Variants of a nanobody designed against a GIY-YIG nuclease family protein

The target was a GIY-YIG nuclease family protein from Fusobacteriota.

Target sequence: MYFVYMLGCGDGSVYTGITNDVEKRMEAHRRGEGAKYTRGRGPFELFSLWETKTKSQACRVEYFIKKHTKKKKVLFYTDREYLARLIYEEKGIEIKKLS

Starting nanobody (VHH) sequence, numbered sequentially along the chain: QGQLVESGGGLVQPGGSLRLSCADAGDTSNTILTAWYRQAPGKERELVARIWVHGSIEYADFVKGRFTISRDNAKSTLYLQMNSLKPEDTAMYYCARLDRILEPSGKLYWGQGTRVTVSA

In silico complex, binder last:
Amino acid sequence: MYFVYMLGCGDGSVYTGITNDVEKRMEAHRRGEGAKYTRGRGPFELFSLWETKTKSQACRVEYFIKKHTKKKKVLFYTDREYLARLIYEEKGIEIKKLS
Amino acid sequence: QGQLVESGGGLVQPGGSLRLSCADAGDTSNTILTAWYRQAPGKERELVARIWVHGSIEYADFVKGRFTISRDNAKSTLYLQMNSLKPEDTAMYYCARLDRILEPSGKLYWGQGTRVTVSA
Repeated sequence: MYFVYMLGCGDGSVYTGITNDVEKRMEAHRRGEGAKYTRGRGPFELFSLWETKTKSQACRVEYFIKKHTKKKKVLFYTDREYLARLIYEEKGIEIKKLS
Repeated sequence: QGQLVESGGGLVQPGGSLRLSCADAGDTSNTILTAWYRQAPGKERELVARIWVHGSIEYADFVKGRFTISRDNAKSTLYLQMNSLKPEDTAMYYCARLDRILEPSGKLYWGQGTRVTVSA
């Protein structure tokens, strides 16, 4: 089981990442050790979290999110079902929103 | 500040049962998940079970229906009912909480742990 998340940063930017251990990954972000991109950009808020069955699917979902415009990324984390519908229609990937 | 306090560990024979409790005195309005982890000597901490804020529950493969995670929201208490205990379940058991807001001065809340020993 793998997870895809979108993390709100203190400077207003949004980071997308994946993990197999949400608890440890979020602790790393809180300490400023979660990713090079997020260093120094705290505080953080977890905007959205999705579950996938495999790491490969999580990587594909992450890549799919990162290719979209900021406007669409806002819809991904503000609309409950938008990303799940879109990625299923375009790539056949099933995801479950956990938060 | 939330602080997690585990209790209910102890010494039990194989096939026995224990119920672990985790008291959480903090504000839970931002909680995304609560979970039980365990760590045996010389091993990395591993997930046992988790409850997501929307009610979804996940168990590690080694649980095989022997453990049940639950939460009493009125008491802000997380439970782990452990049945059919085996010697390999011997570990320090920790509860954990993840909140949506990742405070710079805070941490993912981990308790101090409660020891479970299953001895033949």

All structures and effects on binding described here were computed, and none was measured experimentally.

(1) The changes p.Arg100Asn and p.Lys107Gln were made in CDR3, and predicted affinity fell far below that of the starting design. No reliable binding pose was obtained. Binder Arg100 had packed against target Glu45 and Leu46 and hydrogen-bonded to the Leu46 backbone and Ser99, whereas binder Lys107 had only grazed the target. The short reach of Asn100 was therefore the likelier cause.

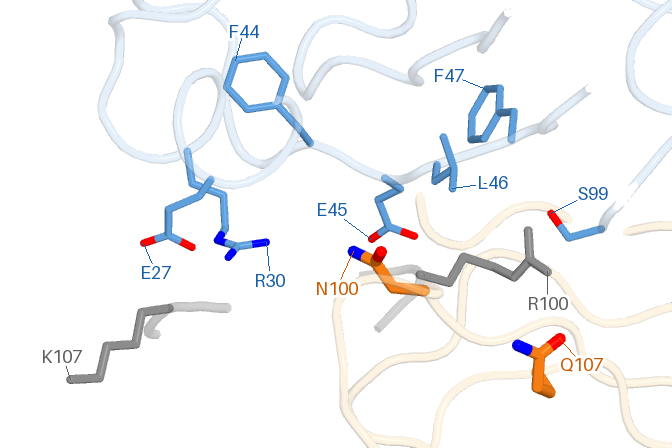
The changes p.Arg100Asn and p.Lys107Gln (old side chains gray, new ones orange), with target residues including Glu27, Arg30, Leu46 and Ser99 (blue). Dashes in these pictures mark polar contacts in a single prediction; some don't hold up in repeat predictions, and the text doesn't count them.

(2) With p.Trp52Phe in CDR2 and p.Leu102Val in CDR3, predicted affinity fell steeply from the start, and the complex could not be modelled with confidence. Binder Trp52 had rested on target Phe3, Val22, Leu49 and Leu98, and binder Leu102 on target Met26, Arg30 and Phe44. Either smaller replacement might have left a largely hydrophobic patch underfilled.

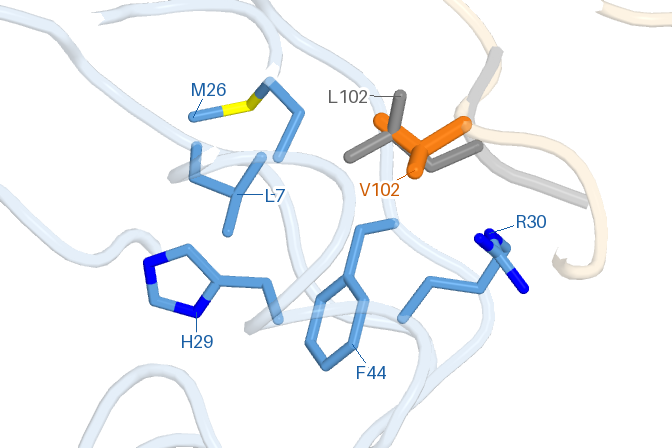
The change p.Leu102Val with target Met26, Arg30 and Phe44.

(3) Combining p.Ser56Arg in CDR2 with p.Gly106Arg in CDR3 left predicted affinity about level, and the starting design was retained. Binder Arg56 traded a hydrogen bond to target Lys96 for a salt bridge with Glu51, but lay near that lysine's positive charge. Position 106 lost its backbone hydrogen bond to target Arg30, and packing on target Val22 and Pro43 disappeared. Gains and losses apparently cancelled.

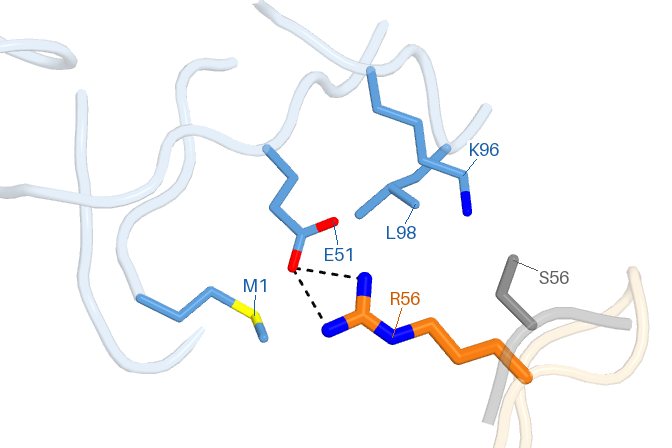
The change p.Ser56Arg with target Glu51 and Lys96.

(4) The CDR3 changes p.Arg100Val and p.Ser105Leu produced a large fall in predicted affinity from the start, with no dependable pose. Binder Ser105 had made only marginal contact with target Arg30, so the loss of Arg100 was again suspected, since valine's short, nonpolar side chain cannot donate hydrogen bonds.

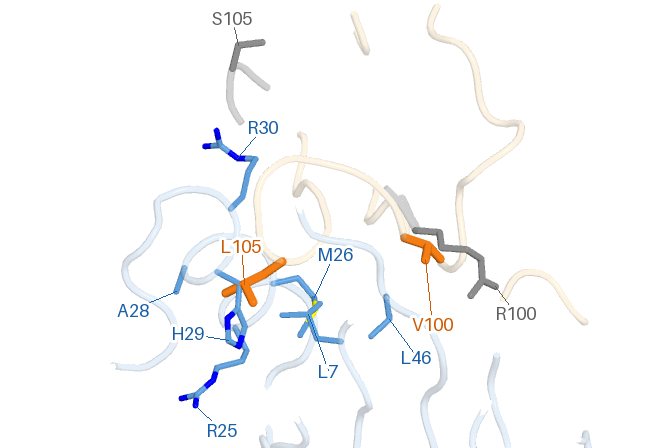
The changes p.Ser105Leu and p.Arg100Val, overlaid on the earlier pose, with target Met26, Arg30 and Leu46.

(5) When p.His54Asn and p.Glu58Asn were introduced in CDR2, predicted affinity rose above that of the start. Binder Asn54 hydrogen-bonded to the backbone of target Lys97 and packed against target Leu98, which histidine had scarcely reached. Binder Asn58 still touched target Met1 but no longer held a negative charge beside Glu51, and binder Val53 gained contact with target Ser99. Both the added contacts and the relieved repulsion may have helped, and the pair was carried forward.

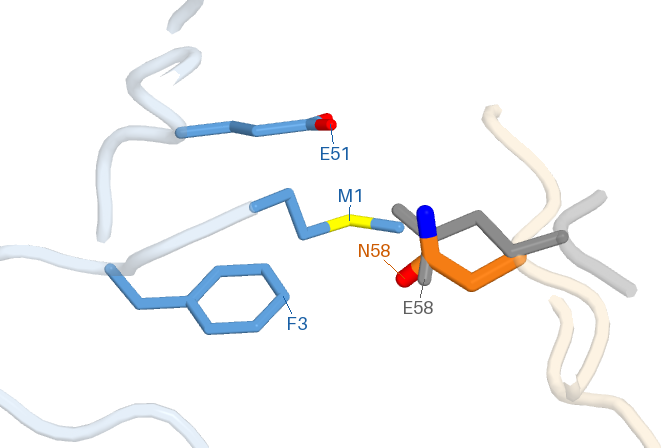
The change p.Glu58Asn with target Met1, Phe3 and Glu51.

(6) After p.Arg50His in CDR2 and p.Lys107Trp in CDR3, predicted affinity fell far below that of the best design so far, design 5. The binder could not be placed reliably. Its Arg50 had formed a salt bridge with target Glu23, which a shorter, mostly neutral histidine was unlikely to reproduce, although the bulky tryptophan may also have interfered.

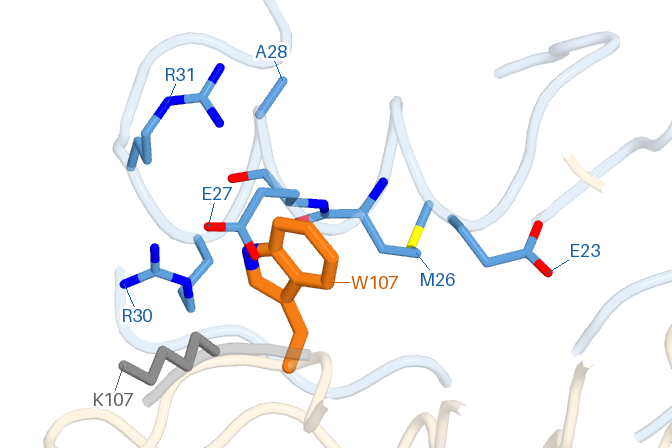
The change p.Lys107Trp, overlaid on the earlier pose, with target Glu23, Met26, Glu27 and Arg30.

(7) The changes p.Asp99Ser and p.Lys107Gly were made in CDR3 of design 5, and predicted affinity rose sharply. The contacts did not explain this: binder position 99 had no stable target partner before or after, and position 107 remained peripheral. Glycine's flexibility or the removal of charges might have suited the loop's bound shape. This became the best design so far.

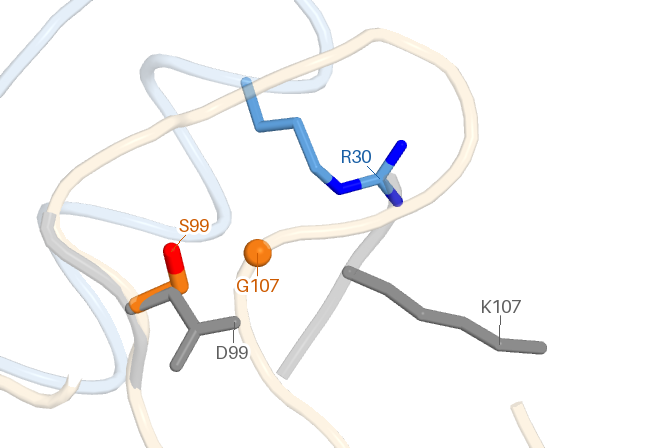
The changes p.Lys107Gly and p.Asp99Ser with target Arg30, the old binder overlaid on the new pose.

(8) Adding p.Arg100Tyr and p.Leu102Trp to CDR3 of design 7 made predicted affinity fall greatly, and no trustworthy pose emerged. Binder Arg100 and Leu102 had paired backbone to backbone with target Leu46 and Phe44, respectively. Such pairing needs a close approach, which large aromatic rings may have obstructed.

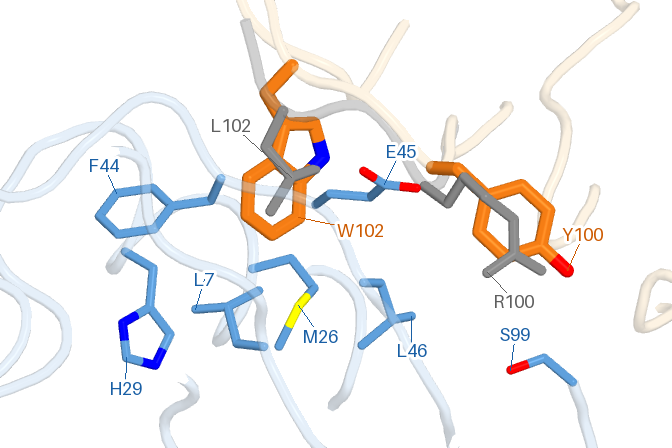
The changes p.Leu102Trp and p.Arg100Tyr with target Met26, Phe44, Glu45 and Leu46.

(9) With p.Arg50His in CDR2 and p.Gly107Gln in CDR3, predicted affinity fell far below that of design 7. Binder His50 packed against target Glu23 and hydrogen-bonded to it, but the salt bridge was gone. Binder Gln107 gained packing on the target helix at Met26 and Glu27. The lost charge pair, the lost glycine or both could have been responsible.

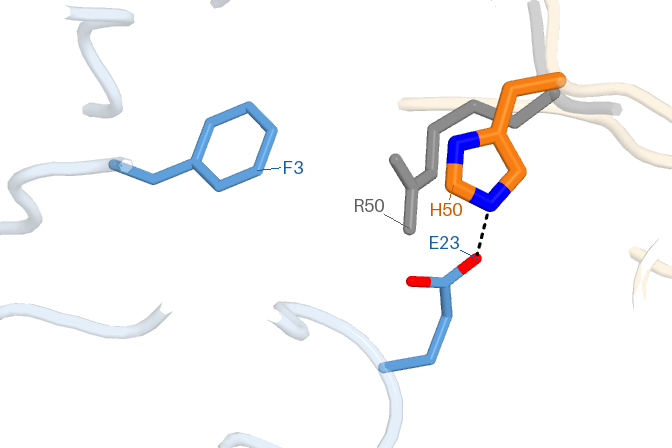
The change p.Arg50His with target Phe3 and Glu23.

(10) A steep fall in predicted affinity from design 7 came with these changes.

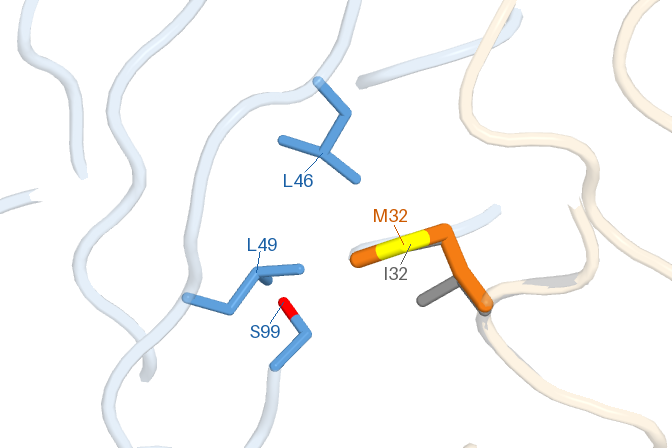
The change p.Ile32Met with target Leu46, Leu49 and Ser99.

(11) The changes p.Leu33Val in CDR1 and p.Arg100Lys in CDR3 were paired, and predicted affinity fell relative to design 7. Binder Val33 still packed against target Glu23. Binder Lys100 kept the backbone pairing with target Leu46 but lost arginine's packing there and its other hydrogen bonds to target Leu46, Phe47 and Ser99. Positive charge alone seemed not to replace the branched guanidinium group.

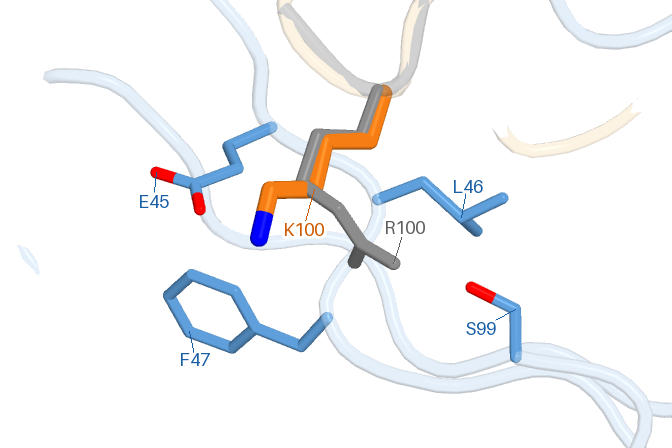
The change p.Arg100Lys with target Glu45, Leu46, Phe47 and Ser99.

(12) When p.Trp52Phe in CDR2 was combined with p.Glu103Thr in CDR3, predicted affinity rose above that of design 7. Binder Phe52 kept target Phe3, Leu49 and Leu98, giving up only Val22. The backbone of binder Thr103 hydrogen-bonded to target Arg30, which glutamate had merely brushed, and binder Arg100 regained packing on target Glu45, suggesting a better-seated loop. The tolerance of phenylalanine here pointed to p.Leu102Val as the likelier problem in design 2. Both changes were kept in the new best design so far.

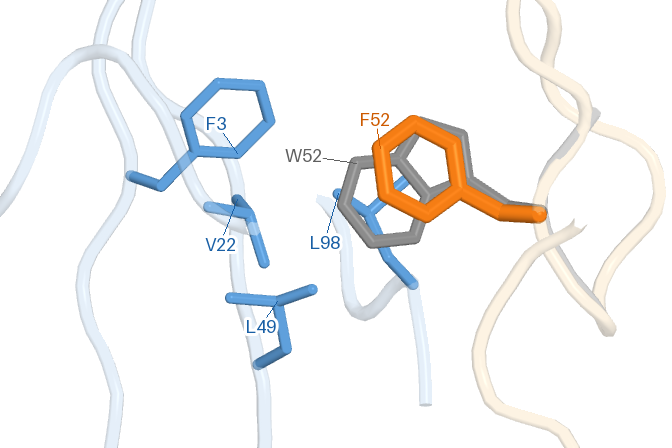
The change p.Trp52Phe with target Phe3, Val22, Leu49 and Leu98.

(13) Introducing p.Asn58Tyr in CDR2 and p.Leu108Tyr in CDR3 caused predicted affinity to fall from design 12. Binder Tyr58 packed against target Met1, which asparagine by then hardly touched, and Tyr108 reached target Glu27 as well as Glu23. However, binder framework residue Tyr37 lost its packing on Glu23, so the added bulk may have disturbed the fit there.

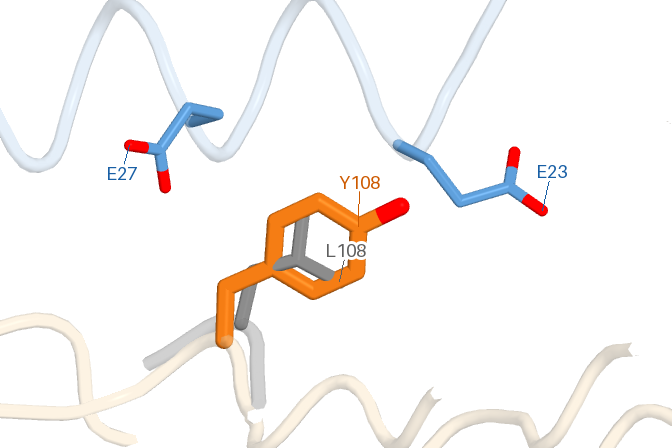
The change p.Leu108Tyr with target Glu23 and Glu27.

(14) With p.Ser56Gln in CDR2 and p.Gly107Glu in CDR3, predicted affinity fell sharply from design 12. Binder Gln56 preserved the hydrogen bond to target Lys96 and added packing on target Leu98. Binder Glu107 formed a salt bridge with target Arg30 but sat near the like-charged Glu27, while binder Thr103 lost its bond to Arg30. Repulsion and loop rearrangement may have outweighed the gains.

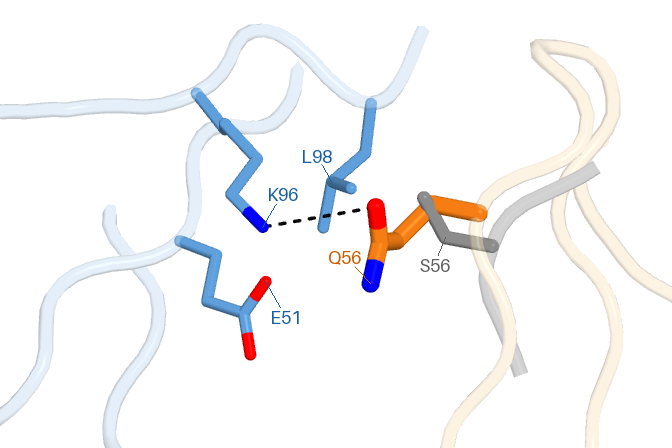
The change p.Ser56Gln with target Glu51, Lys96 and Leu98.

(15) The changes p.Ala35His in CDR1 and p.Ser56Asn in CDR2 gave a large fall in predicted affinity from design 12. Binder Asn56 kept the bond to target Lys96 and added one to Glu51. Binder His35 hydrogen-bonded to target Glu23, which alanine had only skimmed, but Glu23 lost its hydrogen bond from binder Tyr37 and packing from Leu108. Histidine plausibly crowded an already occupied site.

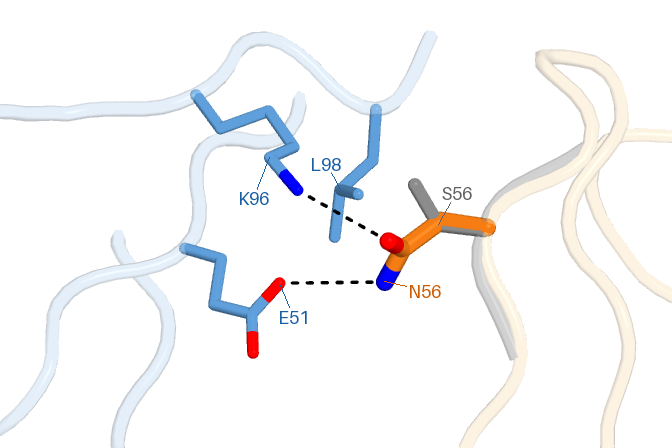
The change p.Ser56Asn with target Glu51, Lys96 and Leu98.

(16) After p.Arg50Ile and p.Asn54Val in CDR2, predicted affinity fell far below that of design 12. Binder Ile50 scarcely reached target Glu23, and Val54 still packed against target Leu98 but lost the bond to the Lys97 backbone. Both nonpolar side chains removed a polar interaction, which probably accounted for the result.

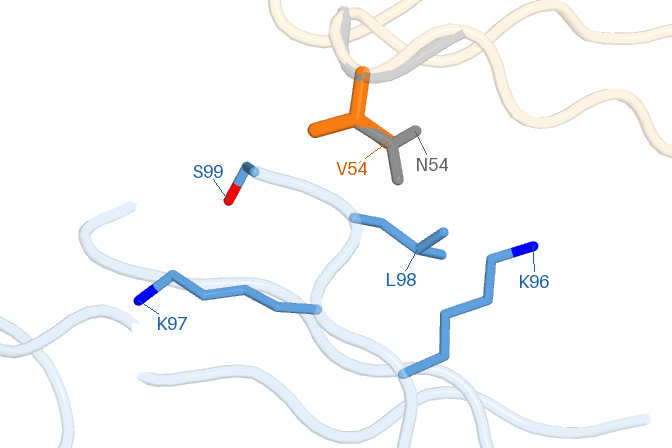
The change p.Asn54Val with target Lys97 and Leu98.

(17) The changes p.Arg50Asn and p.Phe52Ile were made in CDR2 of design 12, and predicted affinity fell steeply. Binder Asn50 offered target Glu23 a hydrogen bond in place of the salt bridge. Binder Ile52 retained target Leu98 but lost Phe3 and Leu49, suggesting that a ring was needed to span this patch. Hydrogen bonds from binder Tyr37 and Asn54 also disappeared.

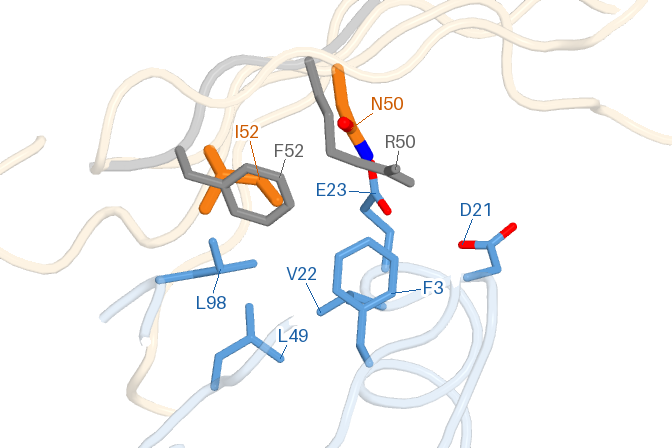
The changes p.Phe52Ile and p.Arg50Asn with target Phe3, Glu23, Leu49 and Leu98.

(18) Pairing p.Leu33Ala in CDR1 with p.Gly107Tyr in CDR3 made predicted affinity fall greatly from design 12. Binder Ala33 lost leucine's packing on target Glu23. Binder Tyr107 lay along target Glu23, Met26, Glu27 and Arg30, but binder Ile32, Val53 and Leu98 lost packing on target Leu46, Ser99 and Met26, respectively. The tyrosine may have made its contacts by shifting the binder.

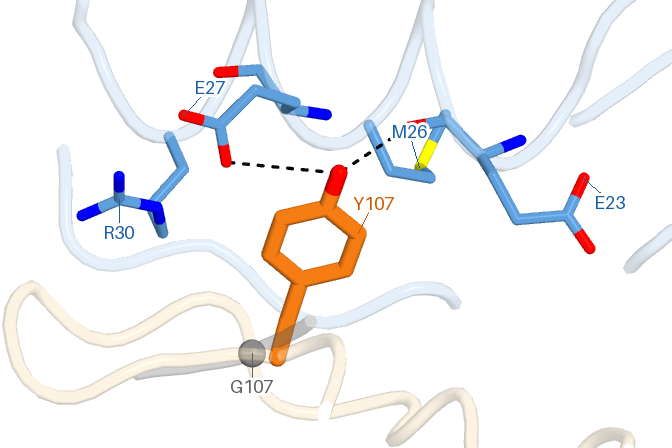
The change p.Gly107Tyr with target Glu23, Met26, Glu27 and Arg30.

Design 12 was the best overall, with predicted affinity far above that of the start. It carried p.Trp52Phe, p.His54Asn, p.Glu58Asn, p.Asp99Ser, p.Glu103Thr and p.Lys107Gly.

Final sequence: QGQLVESGGGLVQPGGSLRLSCADAGDTSNTILTAWYRQAPGKERELVARIFVNGSINYADFVKGRFTISRDNAKSTLYLQMNSLKPEDTAMYYCARLSRILTPSGGLYWGQGTRVTVSA

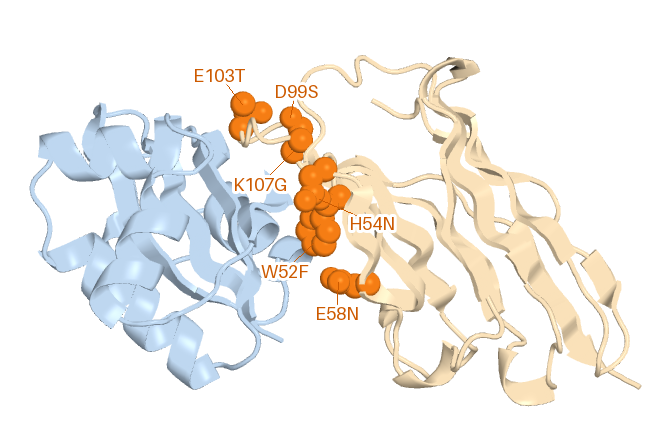
The final complex, with the target pale blue, the binder pale orange and side chains differing from the start as orange spheres.

Because changes came in pairs, the preferences of single positions were inferred. The predictions favored a binder with Arg50 paired with target Glu23, surrounded by binder Leu33, Tyr37, Leu108 and a small residue at 35. They favored an aromatic ring at 52 over target Phe3, Leu49 and Leu98, Asn54 to bond with the target backbone, and a compact, neutral residue at 58. In CDR3, they favored Arg100 and Leu102 along target Phe44 to Leu46, backbone bonds from Thr103 and Pro104 to target Arg30, and binder Ser99 together with Gly107. They disfavored replacing either arginine, resizing Leu102, crowding target Glu23, or placing acidic side chains near target Glu27 or Glu51.